# Tuning a helical minibinder against THEM4

The starting design is a 65-residue minibinder with three helices, and its target is a bacterial acyl-coenzyme A thioesterase, THEM4.

Target sequence: MRKILNPYHDCSGDEYNCFGCSPNNGIGLHLHFFEDGEELYAEWQPDANYMGYPGILHGGIQATLLDEIGGWVVYIKCETVGVTQDMTVKYLNPLRMDKGKVSLRAKLIEQTEKNAIILATIFDGSGKLCSEATLNYFIYPQSIAVKRFYYPGIEAFYEAAEVLDDNEL

Starting binder sequence: MTTDELFRLSDAVIRAGIPGLLYVMVYYRIVGQLRGRRMEGAERERALRLVQQLKAARAEAKRQQ

Structure prediction before any mutation:
């Protein structure tokens, strides 16, 4: 598996405070991602602050986890920015919070000029499939993603700015 | 985005001294063009200087946090 970096990690909360992935959001999920072939992968430790029914992770937080990994599939596999147009979540088994870290997987199923269709899944700490989503993202042409959303290019997700070697330039 | 637009935005980021989404975009796009060998001569020299100036601005902004 190859680690995916967050090129925005140093950005101030005024410009970047994503609930899913900003390391600086005090109540956020602080997700980190890896690339594993056609899939993205993440692990996440359940937090009691996000409980729904006793011992069960809130369904809305499960949807957020699924949507976040889906949006990162757009960053990495579509090399652009997208916004969630719609998603369908199926809650297959209760996600118990006392089984250790959950795992997430997502992959691009189809990409057209304007949309990306992504399948995402969550497994609990025992390896049980708990929920899945089909996500439909509206995606921007990369020129718009760069100018309007400051998409930095795919290389930014694999090379930290502070460790770039000047001899490689 | 044109190279002239990219350089102009980079100068603005350097003058503002505030790291943010625009800093991330201009830095990595200049680095990408340099790695792709798409710049030569005076343009390349300016791109190299901008990379150093952007790094310095980021480092200074982090010291003020």
């Amino acid at each position: 598996m190859r680690k995916i970096l967050n090129p925005y990690h140093d950005c101030s909360g005024d410009e970047y405070n994503c609930f899913g992935c900003s390391p600086n959001n005090g109540i956020g999920l602080h997700l980190h991602f890896f690339e594993d072939g056609e899939e993205l992968y993440a692990e996440w430790q359940p937090d009691a602050n996000y409980m729904g029914y006793p011992g069960i992770l809130h369904g809305g937080i499960q949807a957020t986890l699924l949507d976040e990994i889906g949006g990162w599939v757009v960053y990495i596999k579509c090399e652009t920015v997208g916004v969630t147009q719609d998603m369908t979540v199926k809650y297959l088994n209760p996600l118990r919070m006392d089984k250790g870290k959950v795992s997430l997987r997502a992959k691009l199923i189809e990409q057209t000029e304007k949309n990306a269709i992504i399948l995402a899944t969550i497994f609990d700490g025992s390896g049980k499939l708990c929920s899945e989503a089909t996500l439909n993202y509206f995606i921007y042409p990369q020129s718009i993603a760069v100018k309007r959303f400051y998409y930095p290019g795919i290389e930014a997700f694999y090379e930290a700015a502070e460790v770039l070697d000047d001899n490689e330039l | 985005m044109t190279t002239d637009e990219l350089f102009r935005l980079s100068d603005a980021v350097i003058r503002a001294g505030i790291p943010g989404l625009l800093y991330v975009m201009v830095y990595y796009r200049i680095v990408g063009q340099l790695r792709g060998r798409r710049m030569e001569g005076a343009e390349r020299e300016r791109a190299l200087r901008l990379v150093q100036q952007l790094k310095a601005a980021r480092a200074e902004a982090k010291r003020q946090q």

All structures and binding outcomes here come from computation, and none has been tested by experiment.

The binder's second helix lies across a surface made largely of target loops. Binder L21, L22, V24 and M25 cover a patch formed by target P7, Y8, V146, Y150 and P152. Binder Y28 rests on target P152, A156 and A161 and hydrogen-bonds to the backbone of target E159 and A161. Farther along, binder Y27, V31 and L34 meet the leucines of the target's tail. Salt bridges line the edges, including binder E5 to target K147 and binder R58 to target D10.

Every replacement is made in the binder, and each design is compared with the best one so far, called the working design.

## 1. L21M

Taken alone, the L21M variant is predicted to bind more tightly than the starting design. Leucine touches target Y8, E15 and Y150 and makes a backbone hydrogen bond to E15. Methionine gives up the E15 contacts in this model but keeps both tyrosines and reaches target Y16. Its flexible, unbranched chain probably fits better among the aromatic rings. L21M enters the working design.

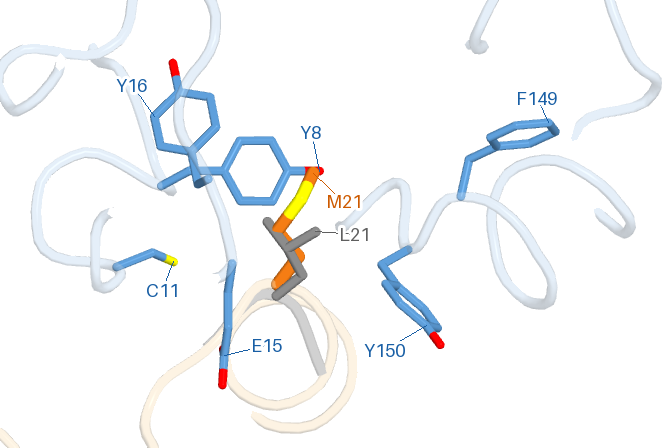
L21M near target Y8, Y16 and Y150, with the old side chain gray, the new one orange and target residues blue. Dashes in these pictures mark polar contacts in a single prediction; the text follows the consensus of the predictions, so the two can differ.

## 2. A47G

Here's what A47G does in the prediction: it lowers affinity sharply. Binder A47, in the third helix, has no steady contact with the target, yet the variant cannot be placed with confidence. Glycine can loosen a helix, but the contacts offer no explanation. Alanine stays.

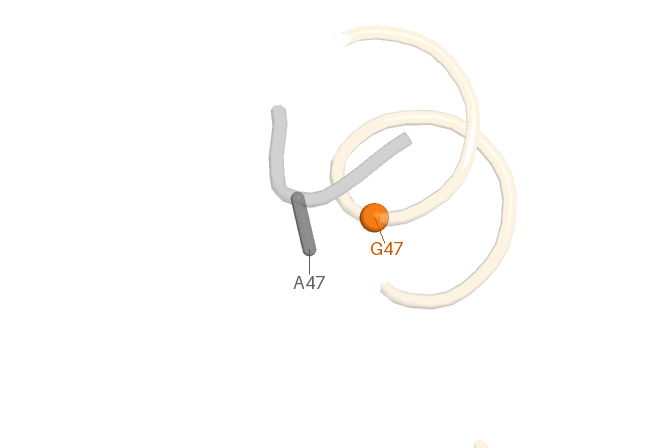
A47G laid onto the earlier pose, with no target residue close enough to draw.

## 3. M21R/Y28I

As a result of M21R/Y28I, much of the predicted affinity is lost, and no reliable pose emerges. Arginine brings a charge to the position among the target's tyrosines. Isoleucine removes the ring that covers target P152, A156 and A161, along with its hydrogen bonds. Either could be responsible, and neither is kept.

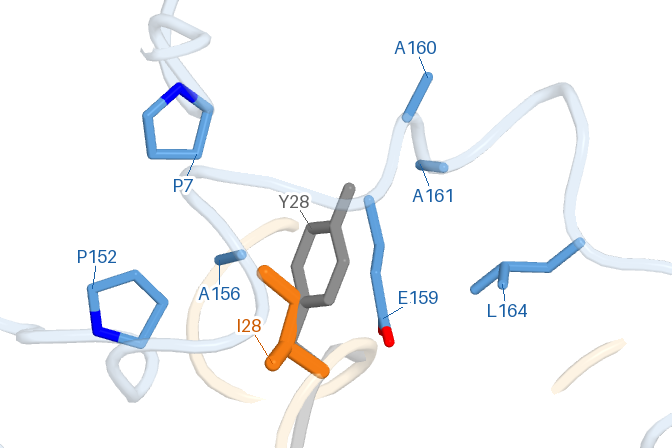
Y28I laid onto the earlier pose, near target P152, A156 and A161.

## 4. A57L

For the A57L variant, the computed strength of binding grows. Neither side chain at this third-helix position steadily touches the target. Elsewhere, binder Y27 gains a hydrogen bond to target D165, and binder Y28 and R35 settle against target L164, while binder Q52 loses its bond to target D166. The effect seems indirect, perhaps through packing within the binder. A57L is carried forward.

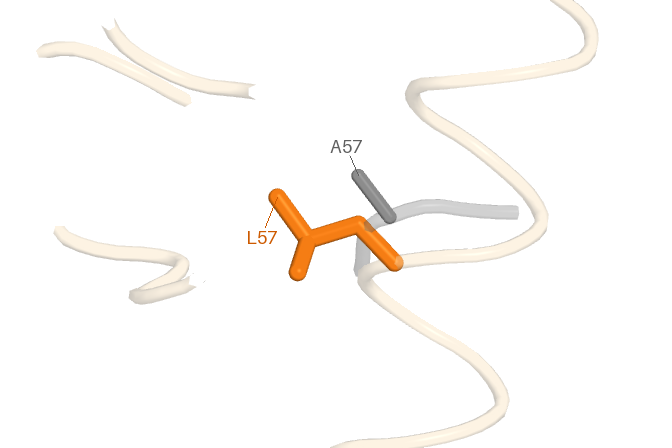
A57L, with no target residue close enough to draw.

## 5. R29L

Taken alone, R29L is predicted to bind far less tightly than the working design. Binder R29 leans on target V146, so a hydrophobic substitute seems reasonable, but the leucine variant has no dependable pose. This second-helix position may need a polar tip as well as a stem to pack with. Arginine is retained.

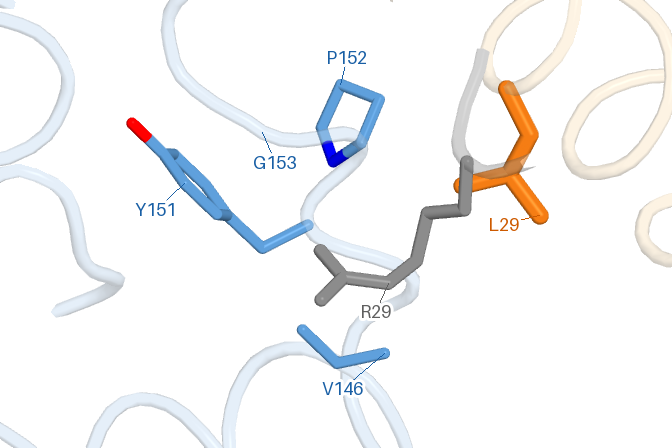
R29L near target V146, Y151 and P152.

## 6. Y28L

Here's what Y28L does to modelled affinity: it lowers it drastically, leaving the binder's placement uncertain. Tyrosine spreads over target P152, A156, A161 and L164 and bonds to the backbone of target E159 and A161. Leucine has neither the broad ring nor the hydroxyl, which suggests that hydrophobicity alone is insufficient here. Tyrosine stays.

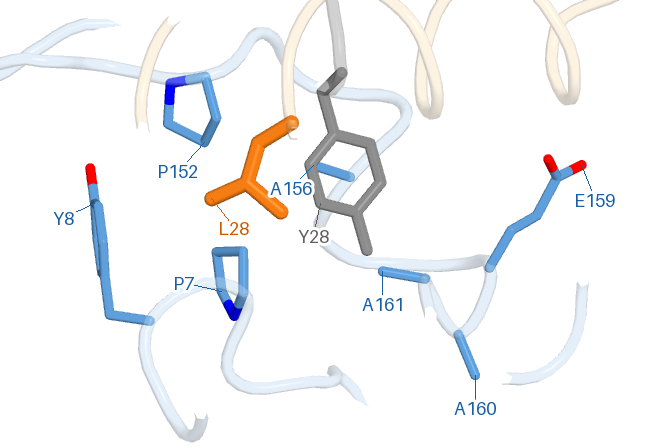
Y28L near target P152, A156, E159 and A161.

## 7. R29N

As a result of R29N, predicted affinity is neither appreciably gained nor lost. Where arginine packs on target V146, asparagine only grazes target V146, Y151 and P152. Binder Q52 regains its bond to target D166, while binder Y27 loses its bond to target D165. Since asparagine is tolerated and leucine is not, polarity appears to matter more than positive charge. The working design is unchanged.

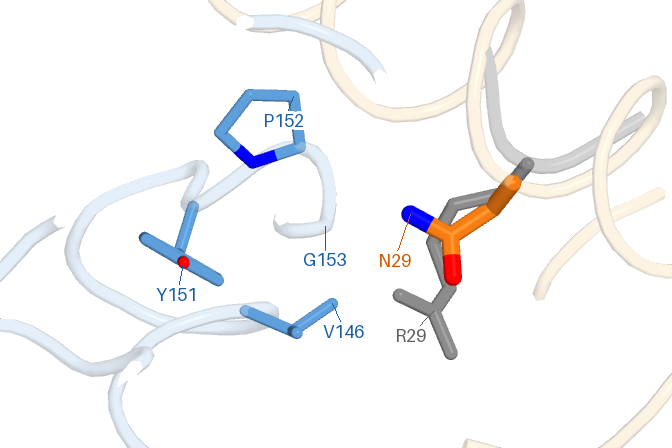
R29N near target V146, Y151 and P152.

## 8. L22E/R29Q/G36R

For the L22E/R29Q/G36R variant, the predicted strength of binding grows. Binder E22 lies against target Y150, as leucine does. Binder Q29 keeps the packing on target V146, and its amide adds hydrogen bonds to the backbone of target Y151 and P152. Binder R36 forms a salt bridge with target E155, where glycine makes no steady contact.

Binder M21 also picks up target C11 and E15, though a few contacts elsewhere fade. The new polar bonds are plausible contributors, but no replacement can be credited separately. All three join the working design.

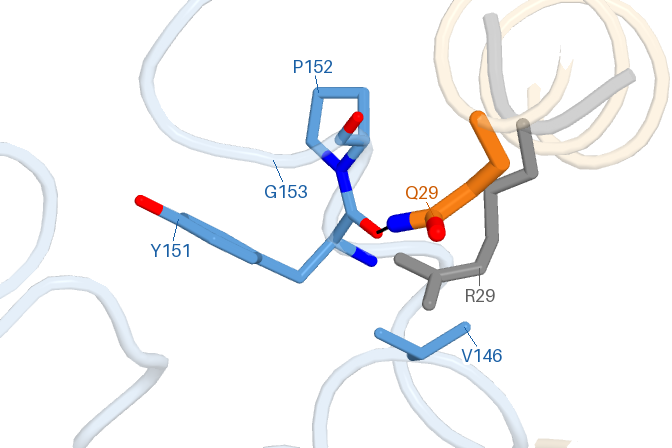
R29Q near target V146, Y151 and P152.

## 9. M25L

Taken alone, M25L is expected to bind far less tightly than the working design. Binder M25, in the middle of the second helix, fits against target V146 and Y150, and with leucine no credible pose is found. The space may call for a slender chain that can bend. Methionine remains.

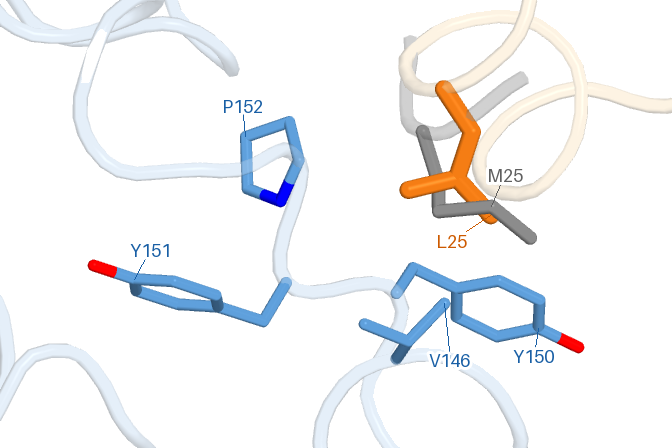
M25L near target V146, Y150 and P152.

## 10. E22D

Here's what E22D does in the model: it lowers affinity. Both acids touch target Y150, so the contacts do not explain the difference. Aspartate is one carbon shorter and less comfortable in a helix, and either property could contribute. Glutamate is kept.

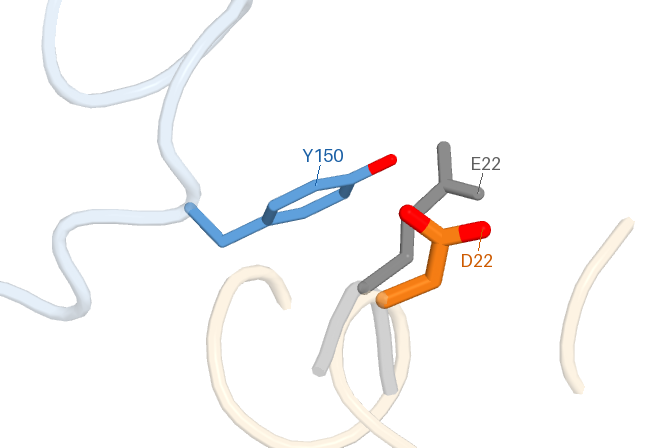
E22D beside target Y150.

## 11. G20V/Y28R

As a result of G20V/Y28R, a great deal of predicted affinity is lost, along with any trustworthy pose. Binder G20, in the loop before the second helix, brushes target C11 and E15 and may leave little room for valine. Arginine puts a charge where the ring of binder Y28 covers target prolines and alanines. The two effects cannot be separated, and both replacements are dropped.

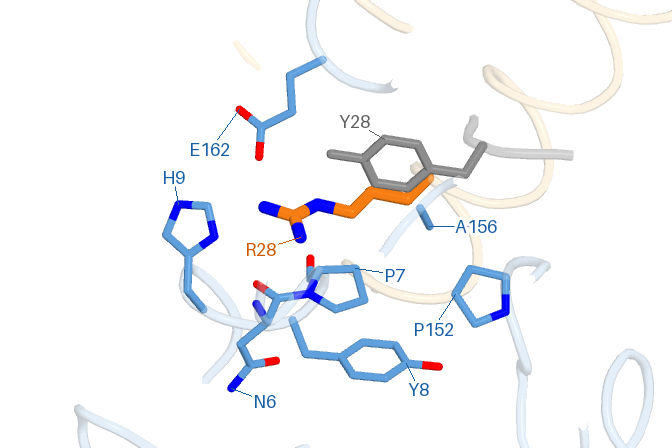
Y28R laid onto the earlier pose, near target P7, P152 and A156.

## 12. Y28Q

For the Y28Q variant, the computed strength of binding shrinks. Glutamine still touches target P152 and A156 but lets go of target P7 and A161. Binder Q29 also loses its bond to the backbone of target P152, and binder R35 its salt bridge with target E168. A polar side chain can hold a pose here, but apparently cannot match the ring's coverage. Tyrosine stays.

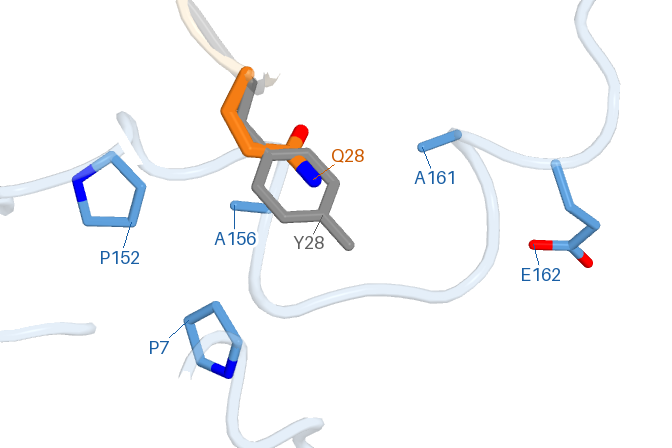
Y28Q near target P7, P152, A156 and A161.

## 13. V24A

Taken alone, V24A is predicted to bind far less tightly than the working design. Binder V24 nestles against target P7 and Y8, whereas alanine merely skims target C11, and the pose shifts. Valine's compact bulk probably helps seat the second helix, and it is retained.

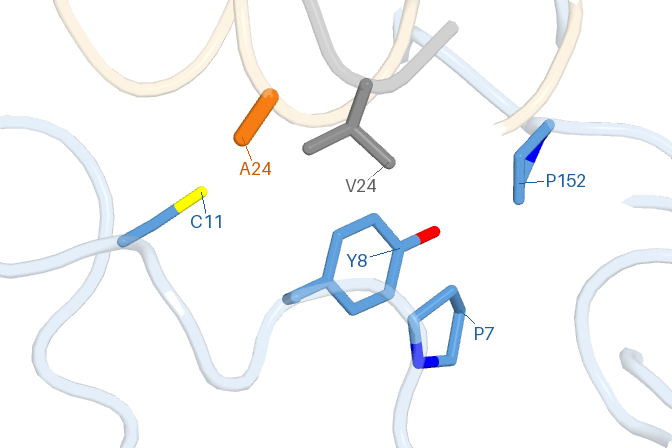
V24A near target P7, Y8 and C11.

## 14. L9R/I18T

Here's what L9R/I18T does to predicted affinity: it raises it. Binder L9, in the first helix, makes no steady target contact, but the longer arginine donates a hydrogen bond to the backbone of target K147. Loop position 18 of the binder has no lasting contact with either side chain. The new bond is the visible explanation, although threonine could help indirectly. Both are carried forward.

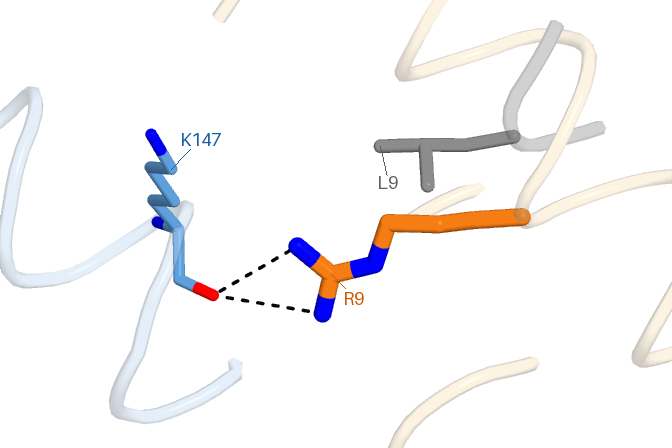
L9R beside target K147.

## 15. I14V/A47G

As a result of I14V/A47G, modelled affinity is essentially neither gained nor lost. Neither position, in the binder's first and third helices, steadily touches the target before or after. A47G was very costly in design 2, so its effect seems to depend on the surrounding sequence, for reasons the contacts do not reveal. Neither replacement is adopted.

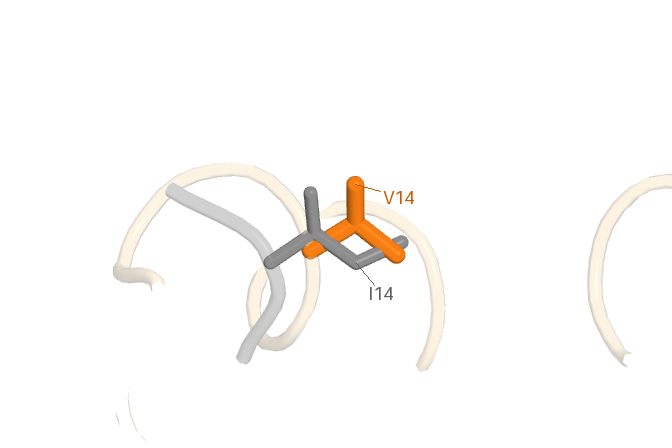
I14V, with no target residue close enough to draw.

## 16. R9I/V24K/R58K

For the R9I/V24K/R58K variant, the predicted strength of binding shrinks greatly. Binder I9 cannot make arginine's bond to target K147. Binder K24 keeps target Y8, touches C11 and forms a salt bridge with D10, but abandons target P7 and P152. Binder K58 preserves the salt bridges to target D10 and E162 while losing contact with target A161.

Binder Y28 also loses its bond to target E159. The blame cannot be assigned, but the added salt bridge evidently does not offset the losses. None of the three is kept.

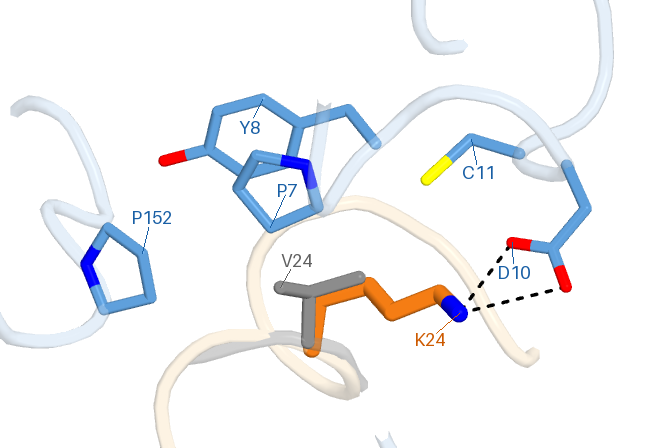
V24K near target P7, Y8, D10 and P152.

## 17. G32S

Taken alone, G32S is expected to bind about as tightly as the working design. Neither residue at this second-helix position holds a contact with the target. Neighboring binder V31 gains packing on target L164, without a clear benefit. Glycine remains.

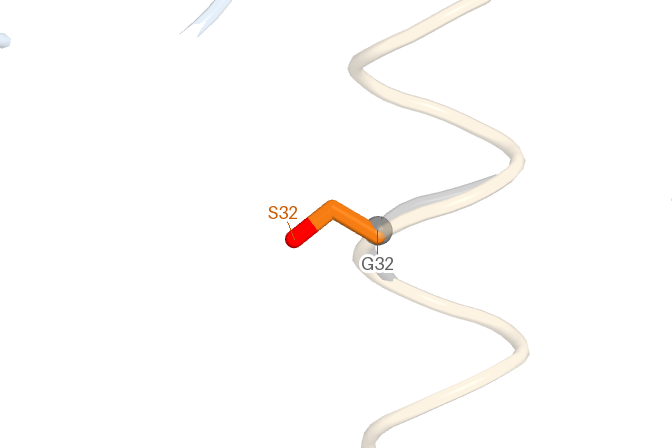
G32S, with no target residue close enough to draw.

## 18. M25Y

Here's what M25Y does to computed affinity: it lowers it severely. Methionine's packing on target V146 and Y150 gives way to a complex that cannot be modelled reliably. Both a branched chain and a ring fare poorly here, which supports the idea of a narrow space. Methionine stays.

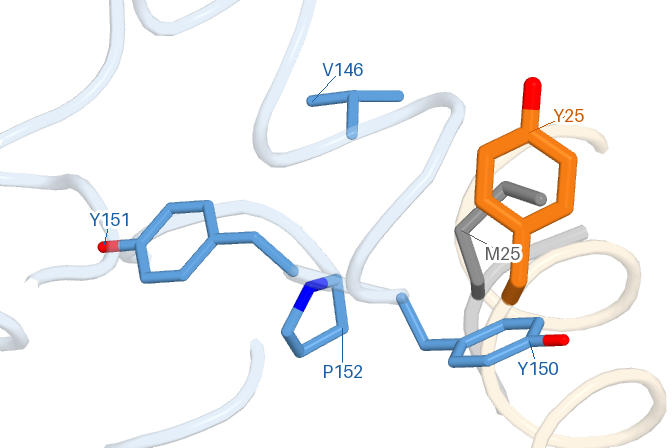
M25Y near target V146, Y150 and P152.

## 19. E22K

As a result of E22K, predicted affinity is little changed. Lysine keeps glutamate's contact with target Y150 and adds a backbone hydrogen bond to target E15, while binder E5 loses its salt bridge with target K147. Reversing the charge is tolerated but shortening to aspartate is not, so length or helix preference probably matters more than charge. Glutamate is retained.

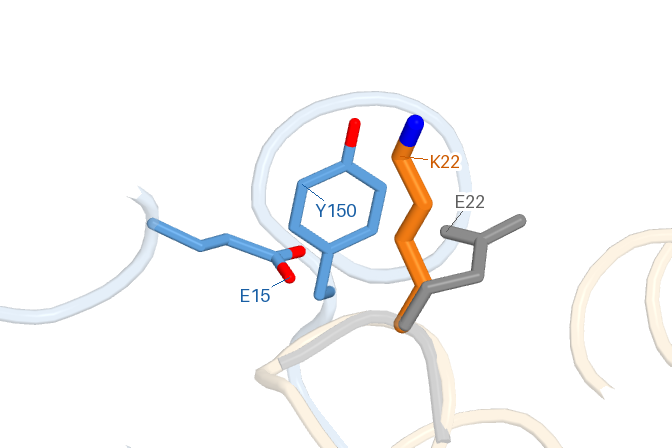
E22K near target E15 and Y150.

## The resulting binder

The best design overall is design 14, which carries L9R/I18T/L21M/L22E/R29Q/G36R/A57L. It is predicted to bind far better than the starting design, and its interface is modelled with confidence.

Final binder sequence: MTTDELFRRSDAVIRAGTPGMEYVMVYYQIVGQLRRRRMEGAERERALRLVQQLKALRAEAKRQQ

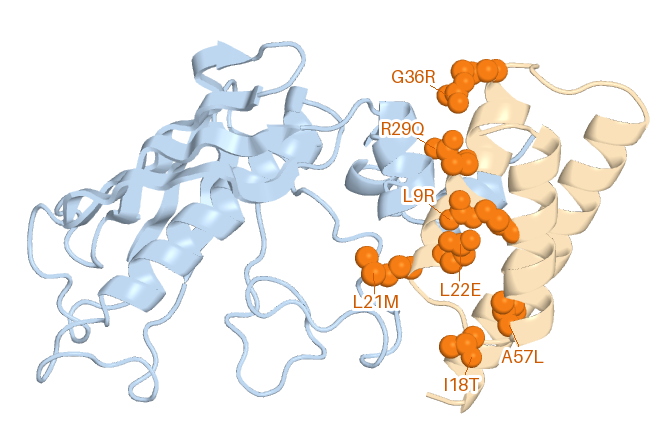
The final complex, with the target pale blue, the binder pale orange and side chains that differ from the start as orange spheres.

## What this target wants from a binder

The predictions favor a closely fitted second helix. They prefer methionine at binder position 21, among target Y8, Y16 and Y150, and valine at 24, against target P7, Y8 and P152. They also call for methionine at 25, against target V146 and Y150, and tyrosine at 28, covering target P152, A156 and A161 while bonding to the nearby backbone.

Beside this core, they favor a polar residue at binder position 29, where glutamine reaches the backbone of target P152, and a long side chain of either charge at 22. At the edges, the best model has binder R9 bonded to the backbone of target K147, and binder R35 and R58 paired with target acids. Binder Y27, L34 and L48 cover the leucines of the target's tail. Leucine at binder position 57 is favored despite making no steady contact.

The predictions argue against replacing binder M25 or Y28, shrinking V24, or placing leucine at 29 or aspartate at 22. Every design that puts a charge at 21, 24 or 28 is also predicted to bind far worse, although each carries other replacements too.